Researcher: The target is a tRNA-specific adenosine deaminase from Betaproteobacteria. The site is a largely helical surface with a neighbouring strand, and the binder is a nanobody.

Target sequence: MTRPHDEWAMRLALDQAQNAWLAGEVPVGAVILYQGQVLATGYNRPITTHDPTAHAEIVALRHAAALKSNYRLPDCELFVTLEPCAMCAMALMHARFSRIVYATPDPKTGAAGSVVDLFAQPLLNHHTQIEGGVLADPAARLLRDFFAERRAQARERRALRSGQAAPIPVGEAIELHDGPFEPSKEHP

Starting nanobody: EVQLVESGGGLVQPGGSLRLSCAASGFNFRYFIMSWVRQAPGKGLEWIGRIDGFGVIEYNPSLESLVTISRDNSKNTLYLQMNSLRAEDTATYYCARERLLGGGGKYVIDYWGQGTTVTVSS

How do the two meet?

Modeller: All structures here are computed, and every verdict on binding comes from a predicted interface score rather than a measurement. Numbering is sequential along each chain, without an antibody scheme.

In the binder's CDR1, Y31 lies against target L142 and D145, and F32 against Q18 and L22. In CDR2, D52 and V56 meet target R11, while F54 touches L14 and P138. In CDR3, R99 and L100 sit along the target helix that carries L12, D15, N19 and L22.

Researcher: What does D52→R/G102→E do in the nanobody?

Modeller: It ranks far better than the start and becomes the current lead. In CDR3, G102 only grazes target T41, whereas glutamate rests against Y43 and forms a salt bridge with R45. Binder position 52 trades a salt bridge with target R11 for one with D15, with a like charge nearby either way. The new pairing with R45 looks the likelier benefit, but the pose shifts and neither mutation is isolated.

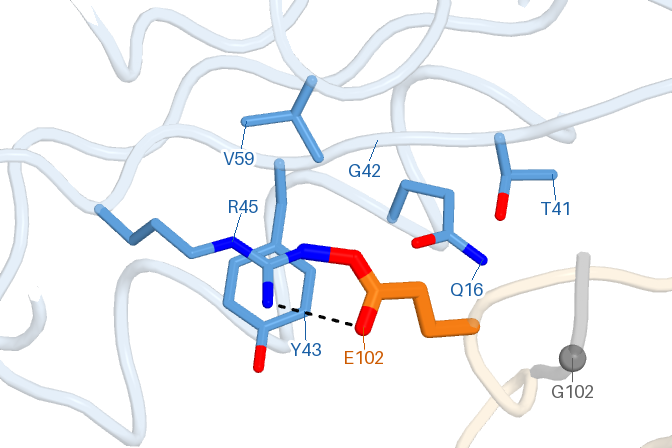
G102→E near target Y43 and R45, with the old side chain gray, the new one orange and target residues blue. Here and below, any dashes link polar atoms that lie close in one sampled model; the text follows the consensus of the predictions, so the two can differ.

Researcher: And adding I33→P in CDR1?

Modeller: That variant is superior by the score, so proline is carried forward. Both residues touch target D15. Binder positions 33 and 98 lose backbone hydrogen bonds to target Q18, but in the shifted pose binder N28 bonds to Q18 and the L101 backbone to target T41. Proline restricts the backbone and may help by setting the loop's shape.

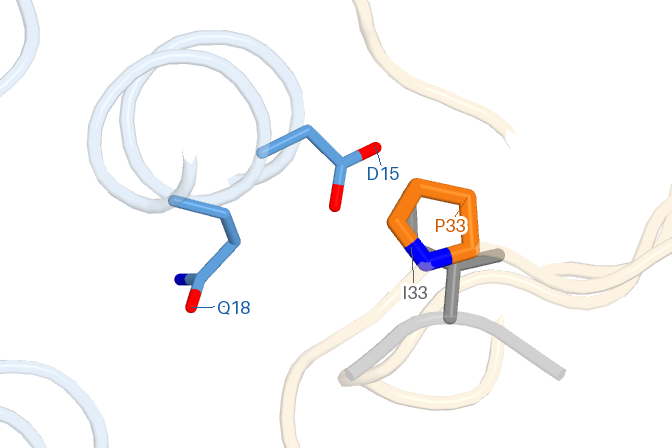
I33→P beside target D15 and Q18.

Researcher: How does V56→L/E102→G compare?

Modeller: It ranks far worse, and the current lead stays. Either residue at binder position 56 touches target R11. Removing the glutamate, however, gives up the salt bridge to target R45, hydrogen bonds to H63 and the Y43 backbone, and the surrounding packing. That loss probably matters, though the leucine may share the blame.

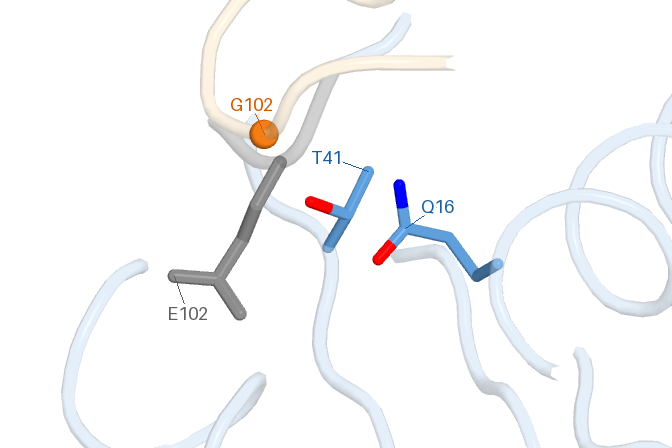
E102→G near target Q16 and T41, with the old binder laid onto the new pose.

Researcher: What about Y31→M?

Modeller: This mutation is expected to reduce affinity and is dropped. In the current lead, the CDR1 tyrosine lies against target Q18, W21, L142 and D145, and hydrogen-bonds to D145. Methionine keeps the L142 contact and makes a backbone bond to Q18. A flexible chain seems to cover this patch less well than a flat ring.

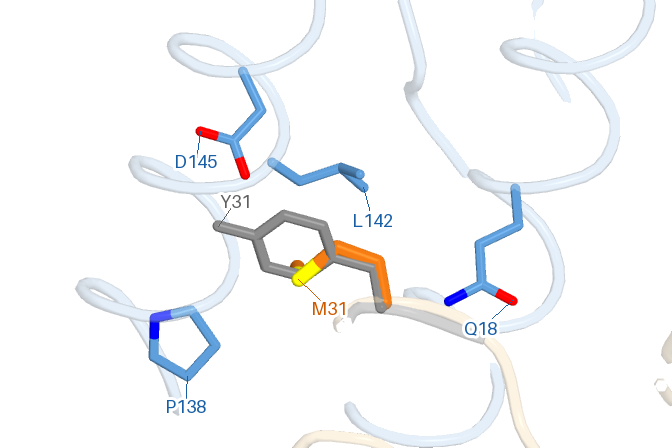
Y31→M among target Q18, L142 and D145, with the old binder superimposed on the new pose.

Researcher: Where does R52→D/R99→L land?

Modeller: It is far superior by the score and takes over as the current lead. Binder position 52 returns to aspartate, pairing with target R11 instead of D15. In CDR3, L99 gives up arginine's hydrogen bond to target N19 but stays against L22, a natural partner for a compact hydrophobic side chain. The pose shifts, bringing binder F54 onto target L135, while binder E102 loses its bond to H63. The gain cannot be assigned to either mutation alone.

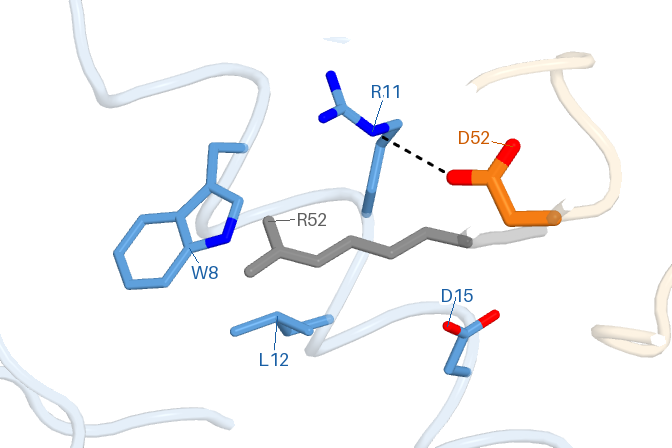
R52→D with target R11, L12 and D15.

Researcher: What happens with V56→I/L99→F?

Modeller: The pair ranks far worse and is set aside. Binder I56 still meets target R11, but F99 loses leucine's packing against L22 and only brushes N19. The pose moves, and the binder's L101 backbone lets go of target T41. The ring may fit poorly here, although the isoleucine could contribute too.

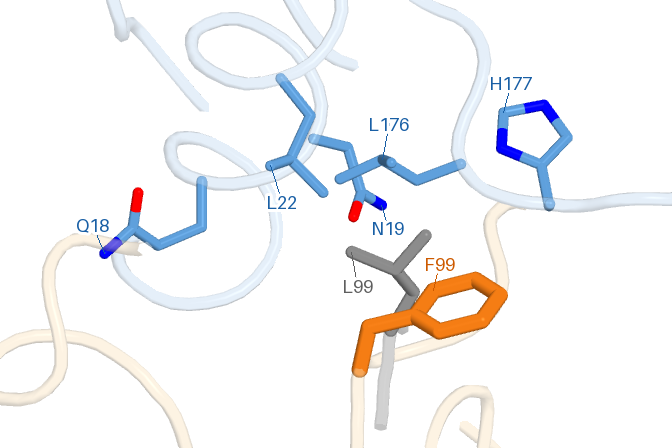
L99→F near target Q18, N19 and L22.

Researcher: And L100→I, one step along CDR3?

Modeller: It is inferior by the score, so leucine stays. Isoleucine still touches target L12 and D15, but its backbone loses the hydrogen bond to Q16. Further along, binder L101 and E102 lose their hydrogen bonds to target T41 and Y43. Branching next to the backbone may disturb how the loop lies along the target strand.

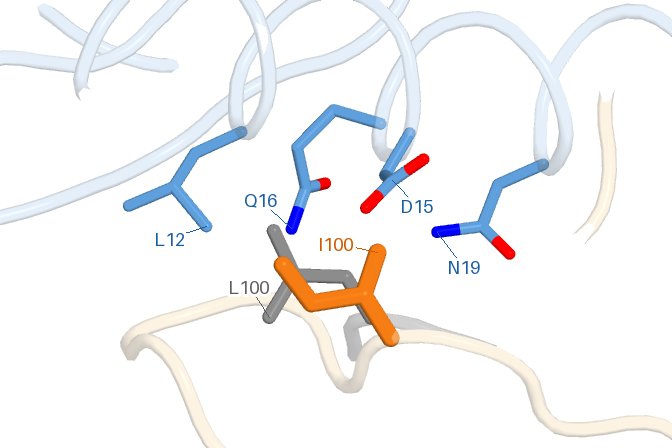
L100→I among target L12, D15, Q16 and N19.

Researcher: What is predicted for L99→H/L101→Q?

Modeller: Reduced affinity is expected, and neither mutation is kept. Histidine loses the packing against target L22. Binder position 101, whose backbone bonds to target Q16 and T41 in the current lead, now hardly reaches either. Both losses are plausible causes, and the second suggests that even backbone contacts depend on which side chains a loop carries.

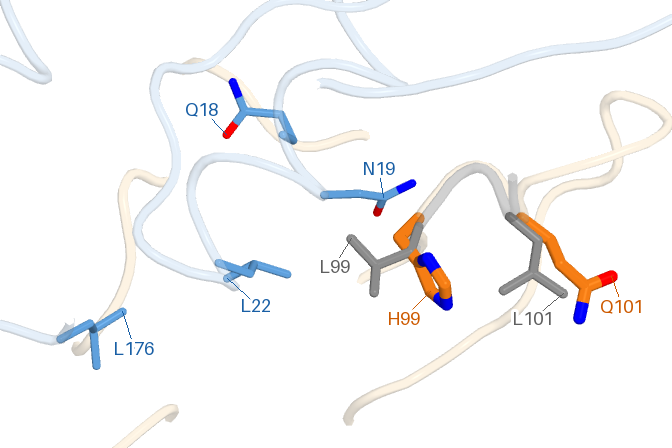
L99→H/L101→Q with target Q18, N19 and L22.

Researcher: How does V56→L fare alone?

Modeller: It ranks worse, leaving valine in place. Both side chains lie against target R11, so that contact does not explain the result. The pose shifts, separating binder F54 from target L135 and breaking the bond from binder L101 to target T41. Perhaps the longer side chain nudges CDR2 out of position.

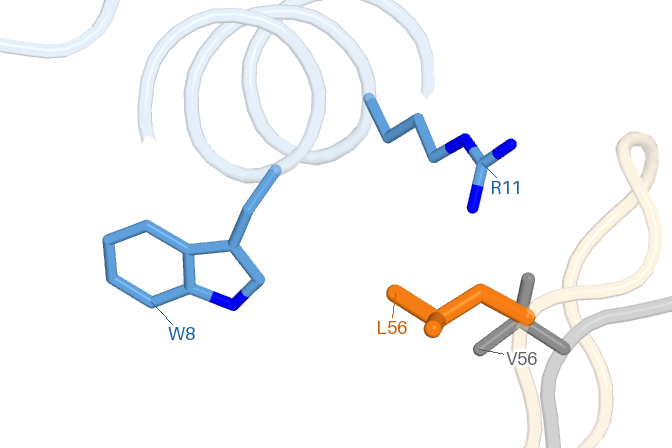
V56→L beside target W8 and R11.

Researcher: What does Y31→F do?

Modeller: The variant ranks about the same, and the current lead keeps tyrosine. Without the hydroxyl, the hydrogen bond to target D145 goes, but phenylalanine settles against P138, R141 and L142, and its backbone bonds to Q18. Taken with the methionine result, this suggests that the ring matters more than the hydroxyl.

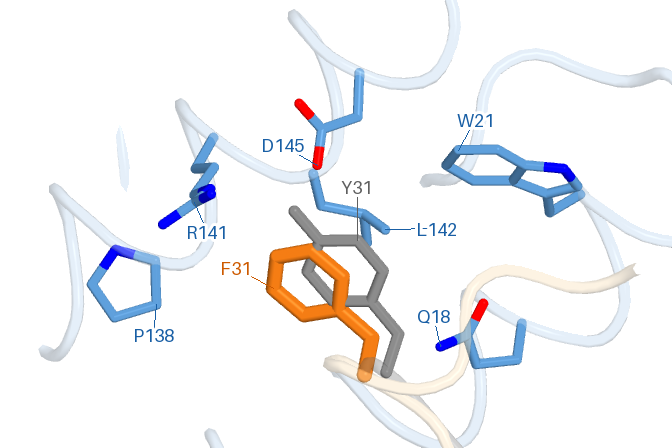
Y31→F among target Q18, P138, R141, L142 and D145.

Researcher: And D52→S in CDR2?

Modeller: By the score it is inferior, so aspartate remains. Serine loses the salt bridge with target R11 and makes only glancing contact with D15, while binder F54 leaves target L135. This single mutation supports a role for charge pairing here, which a short neutral side chain cannot supply.

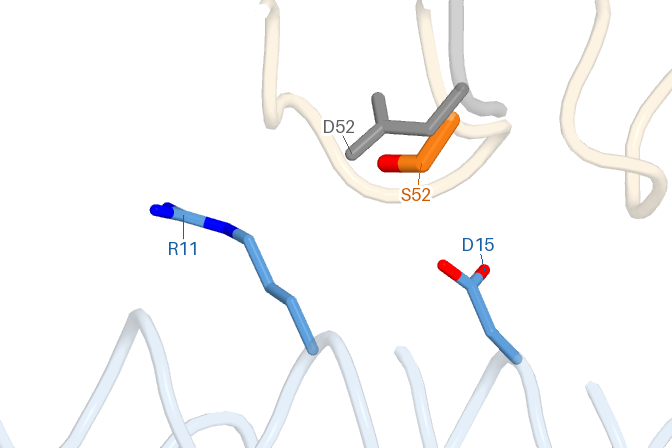
D52→S near target R11 and D15.

Researcher: How about Y31→H/G105→R?

Modeller: It is roughly level with the current lead and is not adopted. Histidine, another ring, preserves the contact with target L142 and the hydrogen bond to D145. Binder position 105 only skims target V38, whether as glycine or arginine. Binder L101 and G103 lose backbone bonds to target T41, while L99 and L100 gain packing along the helix, so the changes may offset each other.

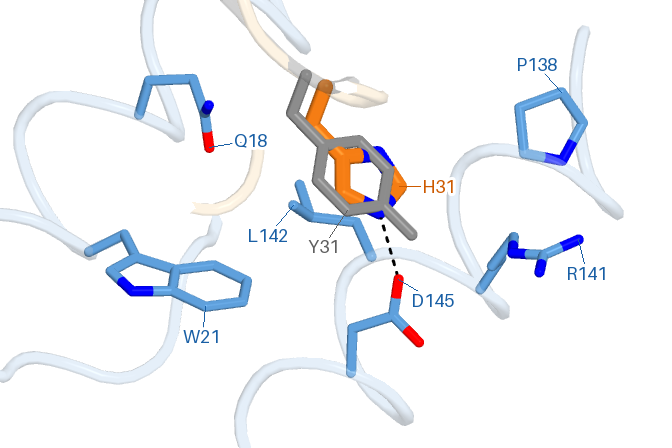
Y31→H with target Q18, R141, L142 and D145.

Researcher: What comes of Y107→Q/I109→F in CDR3?

Modeller: That pair ranks far worse and is discarded. In the current lead, Y107 covers target L12 and D15 and hydrogen-bonds to D15, while binder I109 has no consistent target contact. The variant cannot be placed reliably, so its contacts are unknown. Losing the tyrosine is a reasonable suspect, but phenylalanine might also alter the loop's shape.

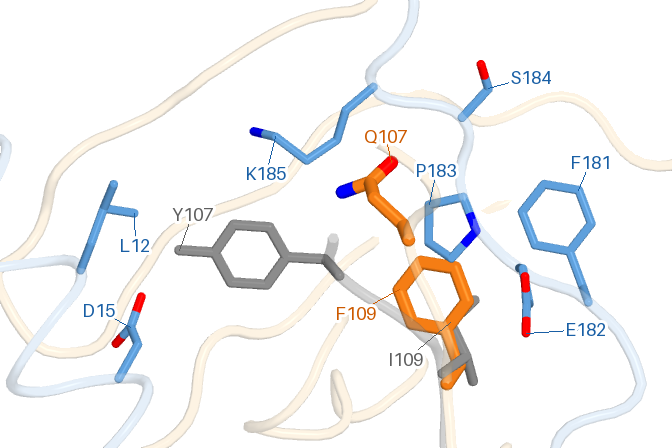
Y107→Q/I109→F near target L12 and D15, with the variant laid onto the earlier design's pose.

Researcher: What about N28→S?

Modeller: Expected affinity is essentially unchanged, and asparagine stays. Either residue at this CDR1 position rests against target W21. The pose moves, but a small polar side chain of either kind appears adequate.

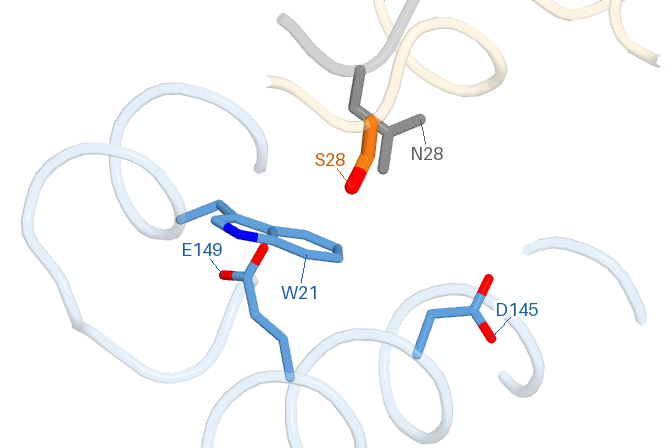
N28→S with target W21, D145 and E149.

Researcher: How does L99→Y rank?

Modeller: Far worse, so the current lead stands. Tyrosine gives up the packing against target L22 and scarcely reaches N19, and the binder's L101 backbone again loses target T41. This echoes the phenylalanine and histidine variants, now without a second mutation, and suggests that rings suit this position poorly.

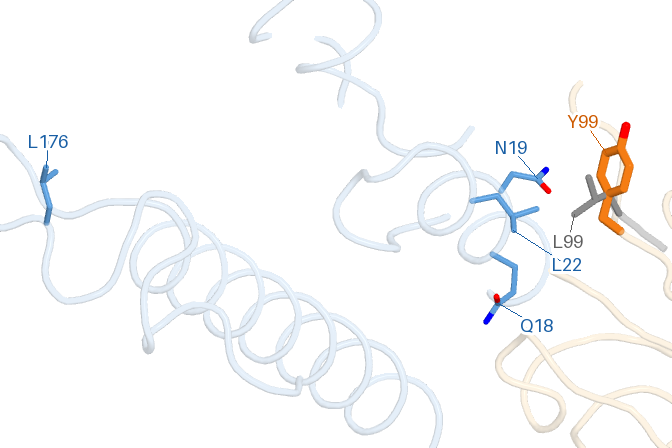
L99→Y beside target Q18, N19 and L22.

Researcher: And Y31→H/L100→W?

Modeller: Together they are expected to reduce affinity, and neither is carried forward. Binder H31 again bonds to target D145. Tryptophan retains leucine's contacts and extends to target V31, V38 and T41, yet binder L101, E102 and G103 lose hydrogen bonds to the target strand at T41 and Y43. Since histidine is tolerated in another pairing, the bulky tryptophan is the likelier cause, perhaps by displacing the loop.

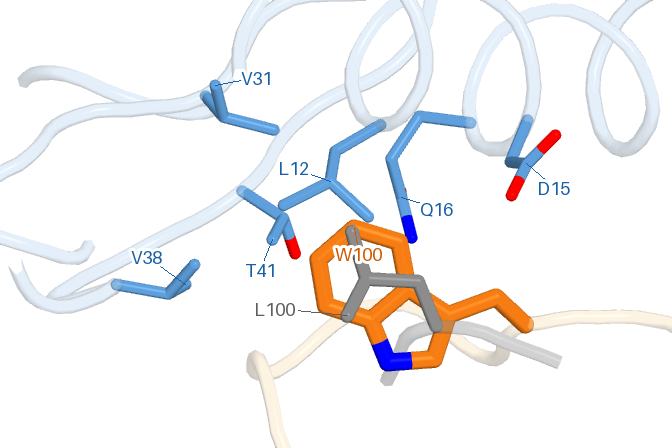
L100→W among target L12, D15, Q16, V31, V38 and T41.

Researcher: Which design is best overall?

Modeller: The one carrying I33→P/R99→L/G102→E, with position 52 back at its original aspartate. It ranks far better than the start, and its interface is predicted with confidence.

Final nanobody: EVQLVESGGGLVQPGGSLRLSCAASGFNFRYFPMSWVRQAPGKGLEWIGRIDGFGVIEYNPSLESLVTISRDNSKNTLYLQMNSLRAEDTATYYCARELLLEGGGKYVIDYWGQGTTVTVSS

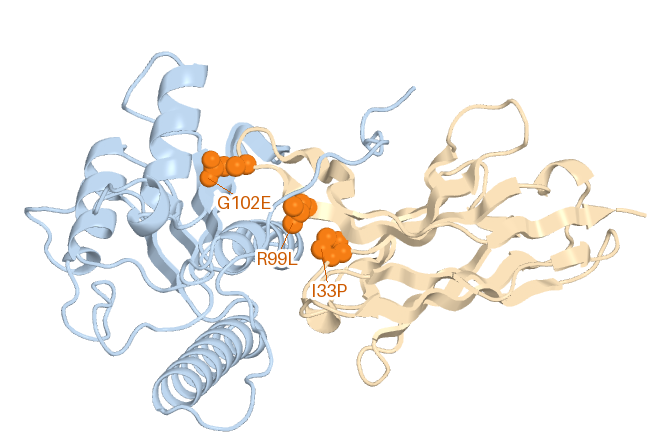
The whole final complex, with the target pale blue, the binder pale orange and side chains that differ from the start as orange spheres.

Researcher: What does this target want from a binder?

Modeller: The predictions favor a CDR3 that spans helix and strand. On the helix, that means leucine at binder position 99 against target L22, and leucine at 100, probably with tyrosine at 107, against L12 and D15. On the strand, the backbones of binder L101 and G103 bond to target T41, and glutamate at 102 reaches target Y43 and the nearby R45, though its support comes from paired mutations.

In CDR1, they favor proline at 33 and an aromatic ring at 31 against target L142, with room for asparagine or serine at 28. In CDR2, they favor aspartate at 52 and a compact valine at 56, both facing target R11. Binder F32 and F54 add hydrophobic contacts, but no variant tests them.

The predictions argue against rings at binder position 99, isoleucine and probably tryptophan at 100, methionine at 31, serine at 52 and larger side chains at 56. Extra packing appears to offer little when it pulls CDR3 away from its hydrogen bonds to the target strand.